The target is a bacterial type II toxin-antitoxin system RelE/ParE family toxin.

Target sequence: MVFIESSRFSDRRRRYLDDDAFRSLQNLILMHPEQGRLIRGGRGLRKIRFAPSGRGKSGAFRVIYYLAVGESIIYLLDLYSKSDKDDLTPDEIKALAALIKP

Starting binder: MLMEARRLVKRIKELVAEARVSGDKGAVKQLILKHAVELNEIAKAYPGDEEIQRAFEEGKTVLQKFFPEEGMTITFR

All structures, and every judgment of whether a swap helps, harms or preserves binding, are computed rather than measured.

Trial 1 is p.Gly26Phe/p.Thr73His/p.Ile74Asn/p.Thr75Trp. In the binder's strand, Thr73 and Thr75 pair backbones with target Glu5 and Phe3, while Ile74 rests against target Val2 and Ile4. Gly26, in helix 2, grazes target Pro102. The binder ends up with far worse predicted binding. No reliable pose emerges; putting a polar residue against two hydrophobic ones is one possible cause.

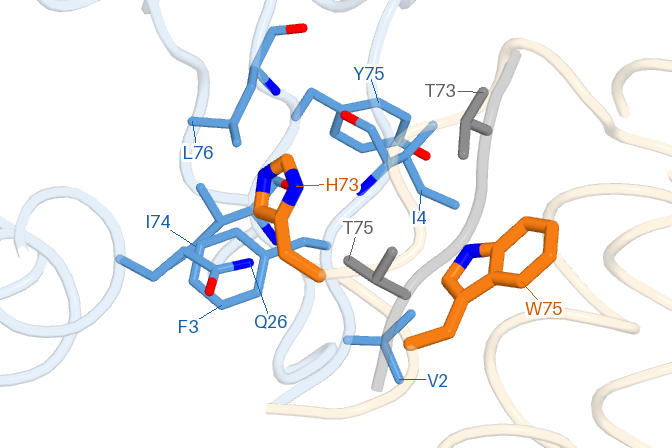
Swaps p.Thr73His/p.Thr75Trp laid onto the earlier pose near target Val2, Phe3 and Ile4, with old side chains gray, new ones orange and target residues blue. Here and below, any dashes link polar atoms that lie close in one sampled model; some don't hold up in repeat predictions, and the text doesn't count them.

Trial 2, p.Lys29Ile/p.Lys34Arg, changes two helix 2 lysines that have no lasting contact with the target. The variant is predicted to engage more strongly and becomes the incumbent. Neither new residue makes a stable contact, but binder Phe67 now meets target Ile4, so the benefit may be indirect.

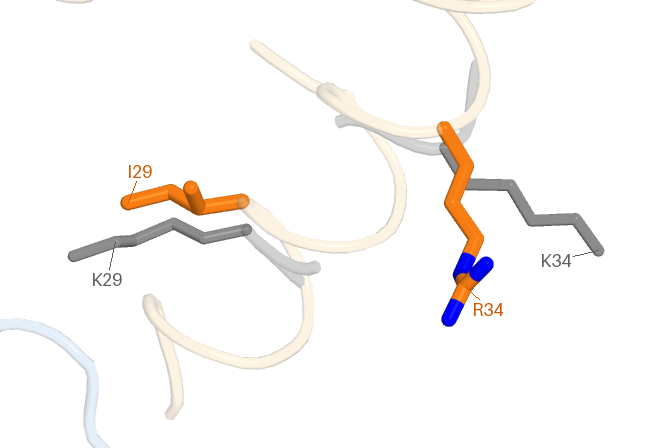
Swaps p.Lys29Ile/p.Lys34Arg, with no target residue near enough to draw.

Trial 3 is p.Gln30His/p.Leu33Met/p.Ile74Val/p.Arg77Tyr. In helix 2, Gln30 hydrogen-bonds to target Tyr75 and Leu33 covers target Ile4 and Ile73. Ile74 meets target Val2 and Ile4. The terminal Arg77 pairs backbones with target Met1, lies against Phe3 and hydrogen-bonds to Gln26, near the like-charged Arg23. The variant shows greatly reduced predicted binding. Its placement is uncertain, so no single swap can be blamed.

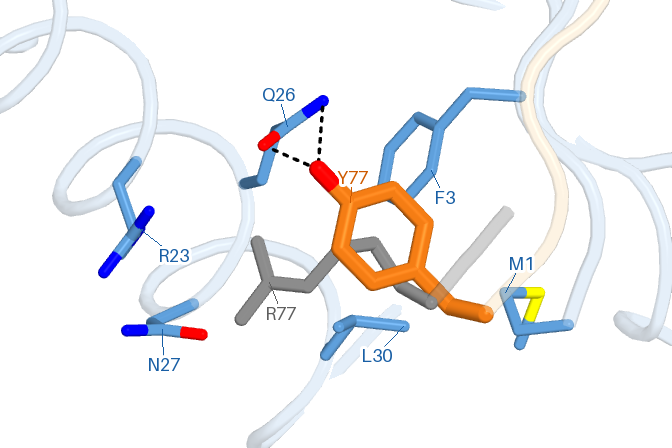
Swap p.Arg77Tyr near target Phe3, Arg23 and Gln26.

Trial 4 is p.Val37Met/p.Lys44Arg/p.Phe67Arg/p.Ile74Tyr. Val37, in helix 2, nestles against target Val2, Ser72 and Ile73, and Lys44 brushes target Met1. Phe67, in helix 3, joins Ile74 on target Ile4. This binder is a far weaker predicted hit than the incumbent. It finds no dependable pose, perhaps because added bulk and charge disrupt the hydrophobic patch.

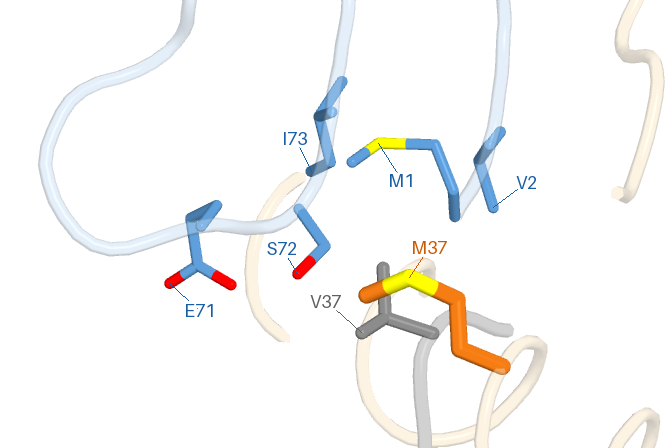
Swap p.Val37Met near target Val2, Ser72 and Ile73.

Trial 5, p.Lys44Tyr/p.Arg77Asn, replaces the lysine skimming target Met1 and the arginine spanning target Met1, Phe3 and Gln26. Predicted binding ends up far worse. Tyr44 makes no persistent contact, while Asn77 keeps those three partners and adds target Leu30. The contacts do not explain the drop.

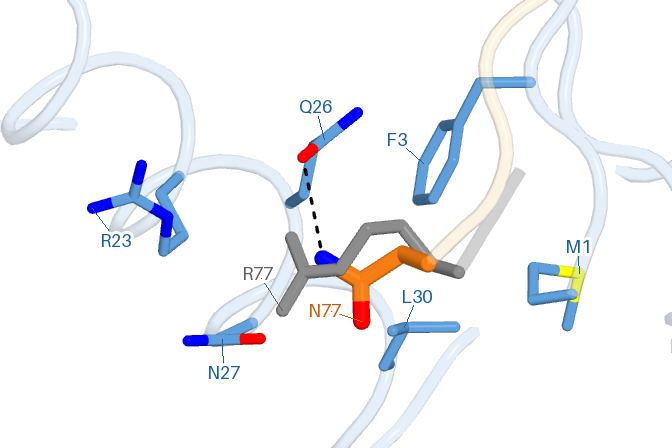
Swap p.Arg77Asn near target Phe3, Gln26 and Leu30.

Trial 6, p.Phe76Ile/p.Arg77Gln, alters the end of the strand, where Phe76 covers target Val2 and Arg77 reaches target Phe3 and Gln26. Modelled engagement is much weaker than the incumbent's. Ile76 still meets Val2, but Gln77 lets go of Gln26, and binder Val37 loses Val2. The shorter side chains may cover this region less well.

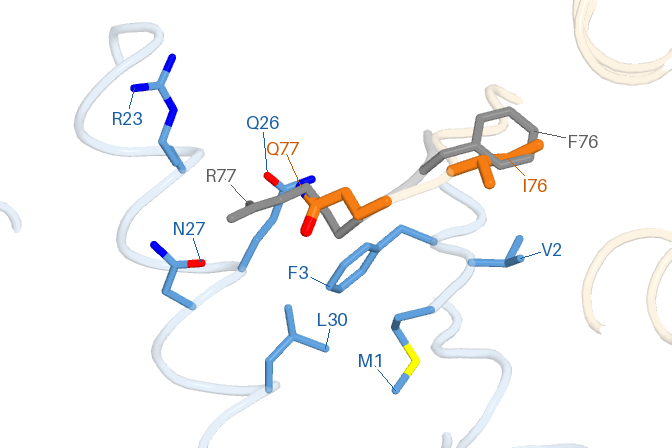
Swaps p.Phe76Ile/p.Arg77Gln near target Val2, Phe3 and Gln26.

Trial 7 is p.Gln30Arg/p.Thr73Asn. Gln30 hydrogen-bonds to target Tyr75, and Thr73 lies along target Glu5, backbone to backbone. The variant shows improved predicted binding, and both swaps are kept. Arg30 gives up the Tyr75 bond and only grazes target Lys101. Asn73 preserves the pairing and adds a hydrogen bond to target Ser10, while binder Leu33 gains target Tyr75 and Arg77 gains target Leu30. An amide plausibly suits the polar surroundings of position 73, though either swap could be responsible.

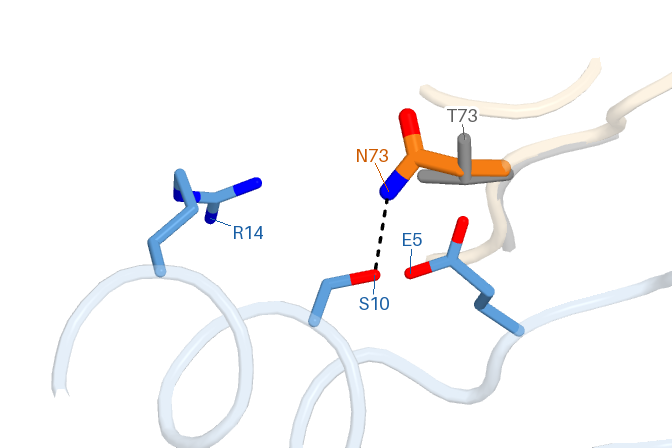
Swap p.Thr73Asn near target Glu5 and Ser10.

Trial 8, p.Ile74Val/p.Phe76Met, changes the two strand residues that share target Val2, with Ile74 also touching target Ile4. The binder is a weaker predicted hit. Met76 retains Val2, but Val74, one carbon shorter than isoleucine, reaches only Ile4. Thinner hydrophobic coverage may outweigh a new salt bridge between binder Arg34 and target Glu71.

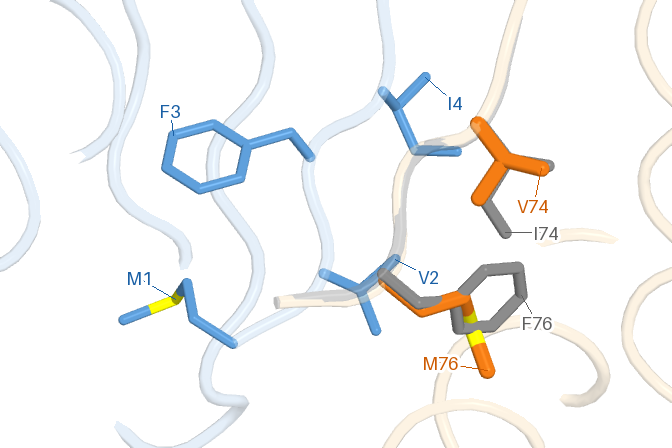
Swaps p.Ile74Val/p.Phe76Met near target Val2 and Ile4.

Trial 9 is p.Arg30Leu/p.Met72Phe/p.Phe76Tyr/p.Arg77Glu. Arg30 skims target Lys101, Met72 in the loop before the strand meets target Ile4, and Phe76 meets target Val2. Arg77 now hydrogen-bonds to target Gln26 and Asn27. The binder ends up far worse in predicted binding. Leu30 brushes target Val69, Phe72 spreads as far as target Tyr75 and Leu99, and Tyr76 keeps Val2. Glu77 loses both side-chain hydrogen bonds, a possible cost even though its charge should suit nearby target Arg23.

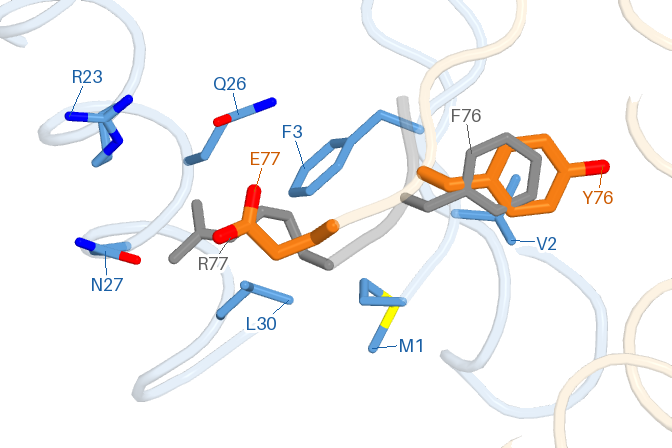
Swaps p.Phe76Tyr/p.Arg77Glu near target Val2, Arg23, Gln26 and Asn27.

Trial 10 is p.Val37Ile/p.Met72Glu. Val37 fits against target Val2, Ser72 and Ile73, and Met72 against target Ile4. The variant is expected to engage less strongly than the incumbent. Ile37 holds only Ile73, Glu72 stays on Ile4, and binder Leu33 loses target Tyr75. The larger residue may shift helix 2, and a carboxylate is probably a poor neighbour for Ile4.

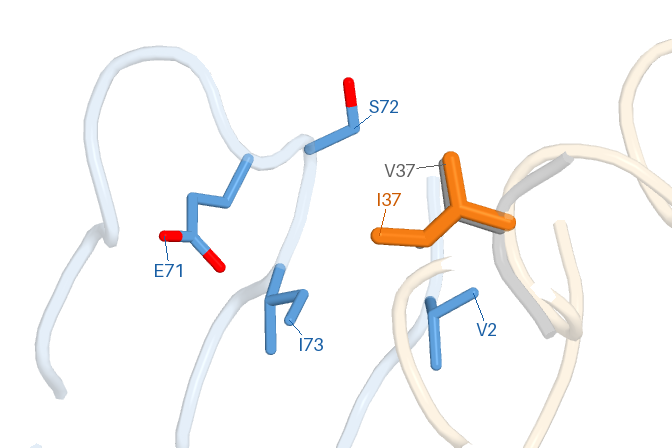
Swap p.Val37Ile near target Val2, Ser72 and Ile73.

Trial 11 is p.Gly71Ser/p.Phe76Tyr. Loop residue Gly71 shares a backbone hydrogen bond with target Ser7, and Phe76 covers target Val2. The variant shows sharply reduced predicted binding. Ser71 keeps the bond, but Tyr76 only skims target Met1 and Val2, and binder Leu33 loses target Tyr75. Tyrosine did stay on Val2 in trial 9, so the loop swap may share the blame.

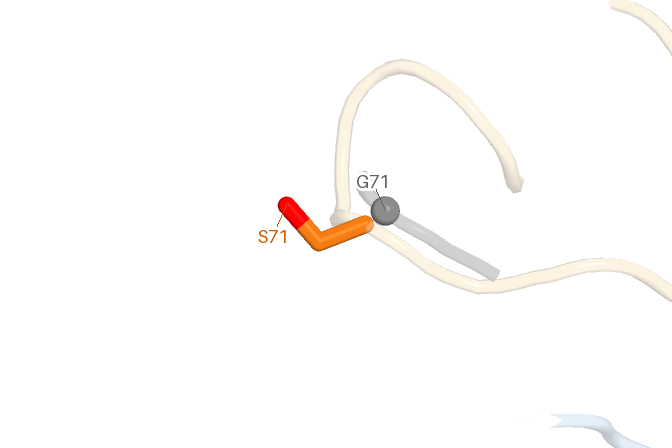
Swap p.Gly71Ser, with no target residue within drawing range.

Trial 12 is p.Ala17Glu/p.Val21Thr/p.Glu50Pro/p.Met72Arg. The first three positions, in helices 1 and 3, have no regular target partner, while Met72 touches target Ile4. This binder is a stronger predicted hit and becomes the incumbent. Arg72 keeps Ile4, adds target Ser7 and hydrogen-bonds to the backbone of target Glu5. Binder Thr75 gains a bond to target Gln26, although Gly71 loses its bond to Ser7 and Leu33 loses target Ile73. Arginine's hydrocarbon stem and polar tip seem suited to this mixed surface, but the other swaps, still without contacts, may contribute.

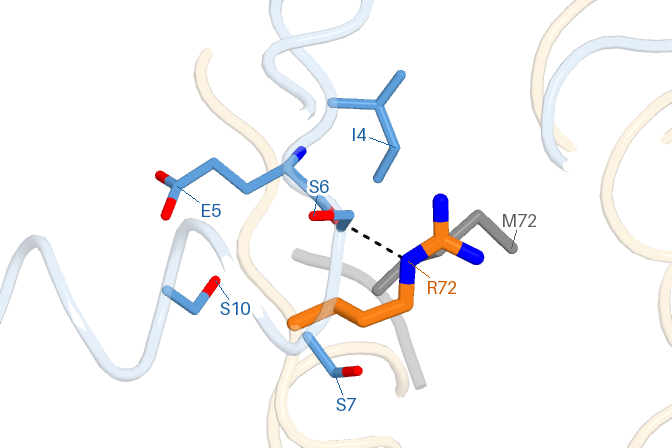
Swap p.Met72Arg near target Ile4, Glu5 and Ser7.

Trial 13 is p.Gly71Asn/p.Asn73Ile. Gly71 now lightly touches target Ser6, Ser7 and Ser10, while Asn73 bonds to target Glu5 through both backbone and side chain. Predicted binding ends up worse. Asn71 restores the backbone bond to Ser7, but Ile73 cannot make the side-chain bond to Glu5. Binder Arg72 also loses Glu5 and Ser7, and Phe67 leaves target Ile4, suggesting a less favorable arrangement of the loop.

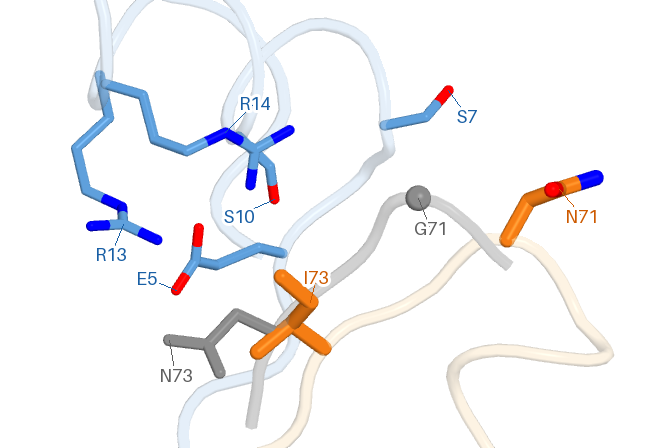
Swaps p.Gly71Asn/p.Asn73Ile near target Glu5, Ser7 and Ser10.

Trial 14 is p.Glu70Phe/p.Ile74Leu. Glu70, ending helix 3, brushes target Ser7, and Ile74 bridges target Val2 and Ile4. The variant is modelled to engage less strongly. Phe70 finds no lasting partner, and binder Arg72 trades target Glu5 and Ser7 for the backbone of target Leu99. Leu74 loses Val2, as valine did, which suggests that isoleucine's shape matters as well as its hydrophobicity.

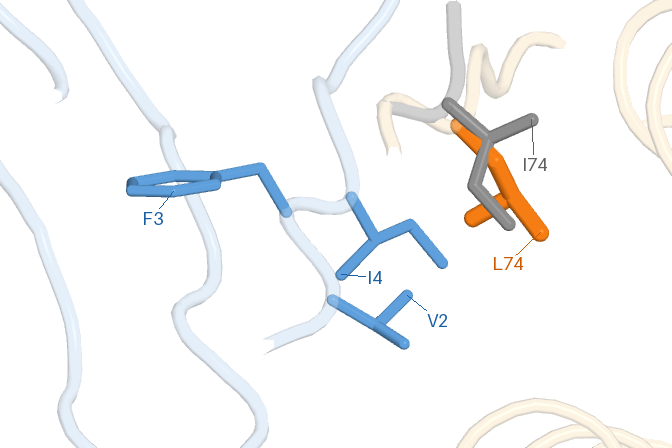
Swap p.Ile74Leu near target Val2 and Ile4.

Trial 15, p.Phe76Met/p.Arg77Tyr, replaces the ring on target Val2 and the arginine that touches target Phe3 and Leu30 and bonds to Gln26 and Asn27. The variant shows greatly reduced predicted binding. Tyr77 is well connected, bonding to target Arg23 and Gln26, but loses Asn27. Met76 only grazes target Met1 and Val2, and binder Leu33, Val37 and Arg72 each lose a contact. These scattered losses may outweigh the local gains.

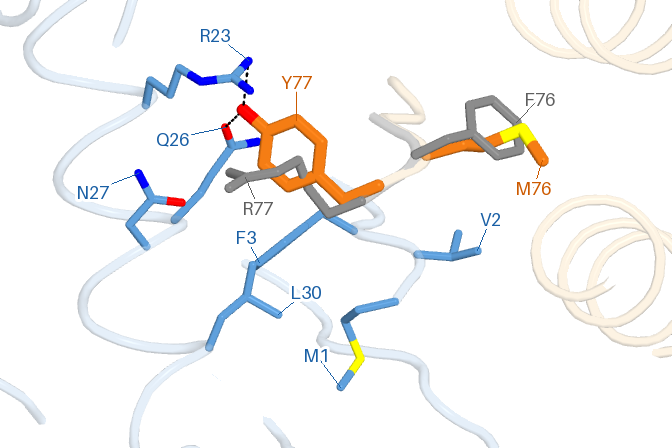
Swaps p.Phe76Met/p.Arg77Tyr near target Val2, Arg23, Gln26 and Asn27.

Trial 16 is p.Phe67Tyr/p.Asn73Glu/p.Phe76Val/p.Arg77Leu. The old residues meet target Ile4, Glu5, Val2 and the Gln26–Asn27 pair, respectively. The binder is a far weaker predicted hit. It cannot be placed with confidence; repulsion between the new Glu73 and target Glu5 is one possible factor.

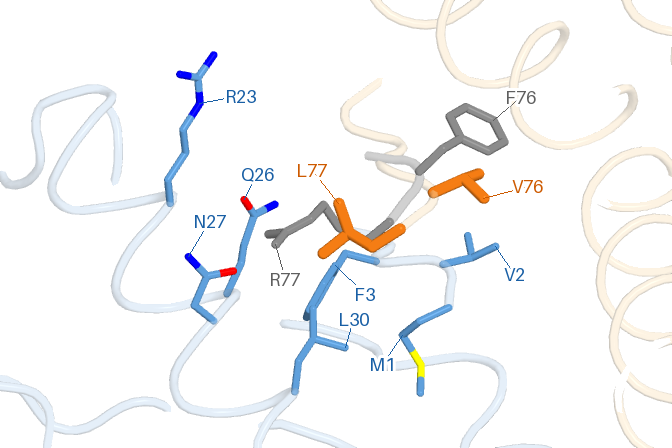
Swaps p.Phe76Val/p.Arg77Leu near target Val2, Phe3 and Gln26.

Trial 17 is p.Glu41Lys/p.Arg77Ile. Glu41, in helix 2, skims target Met1 and Ser72, and Arg77 bonds to target Gln26 and Asn27. The binder ends up with far worse predicted binding. Lys41 only brushes Ser72. Ile77 keeps the backbone pairing and touches target Phe3, Gln26 and Leu30, but offers no side-chain hydrogen bonds. Their loss may matter, as may the charge reversal at 41.

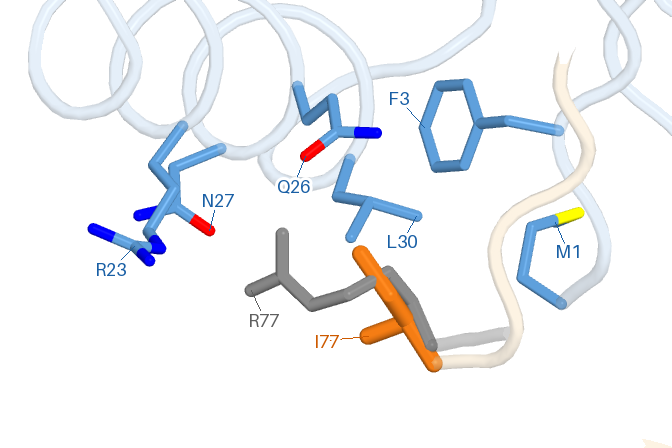
Swap p.Arg77Ile near target Phe3, Gln26, Asn27 and Leu30.

The best design is the incumbent from trial 12, which also carries the swaps from trials 2 and 7. It is predicted to bind far better than the starting binder, with a confidently modelled interface.

Final binder: MLMEARRLVKRIKELVEEARTSGDKGAVIRLILRHAVELNEIAKAYPGDPEIQRAFEEGKTVLQKFFPEEGRNITFR

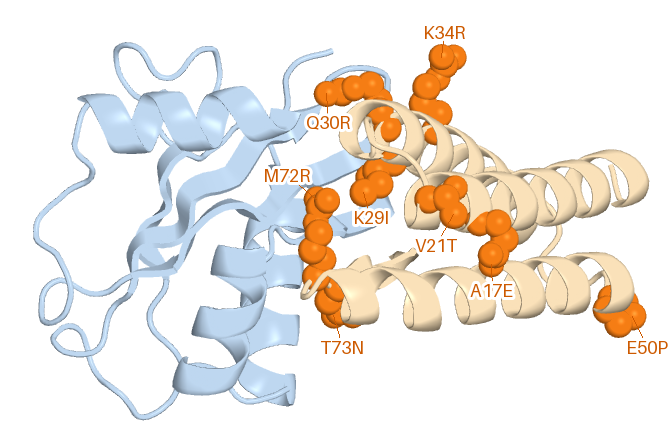
The whole final complex, with the target pale blue, the binder pale orange and side chains that differ from the start shown as orange spheres.

The predictions favor a binder strand whose positions 73, 75 and 77 pair backbones with target Glu5, Phe3 and Met1. Hydrophobic binder residues Leu33, Val37, Phe67, Ile74 and Phe76 cover the patch formed by target Val2, Ile4, Ile73 and Tyr75. Around it, the favored binder side chains are polar: Arg72 reaching the backbone of target Glu5, Asn73 bonding to that glutamate, Thr75 to target Gln26, and Arg77 to both Gln26 and Asn27.

The predictions disfavor extra bulk at binder position 37, acidic residues at 72 or 73, and replacing Gly71, Ile74, Phe76 or Arg77, even though Arg77 sits near a like charge. Each such swap came with others, so these cautions are inferences from recurring or combined results rather than isolated effects.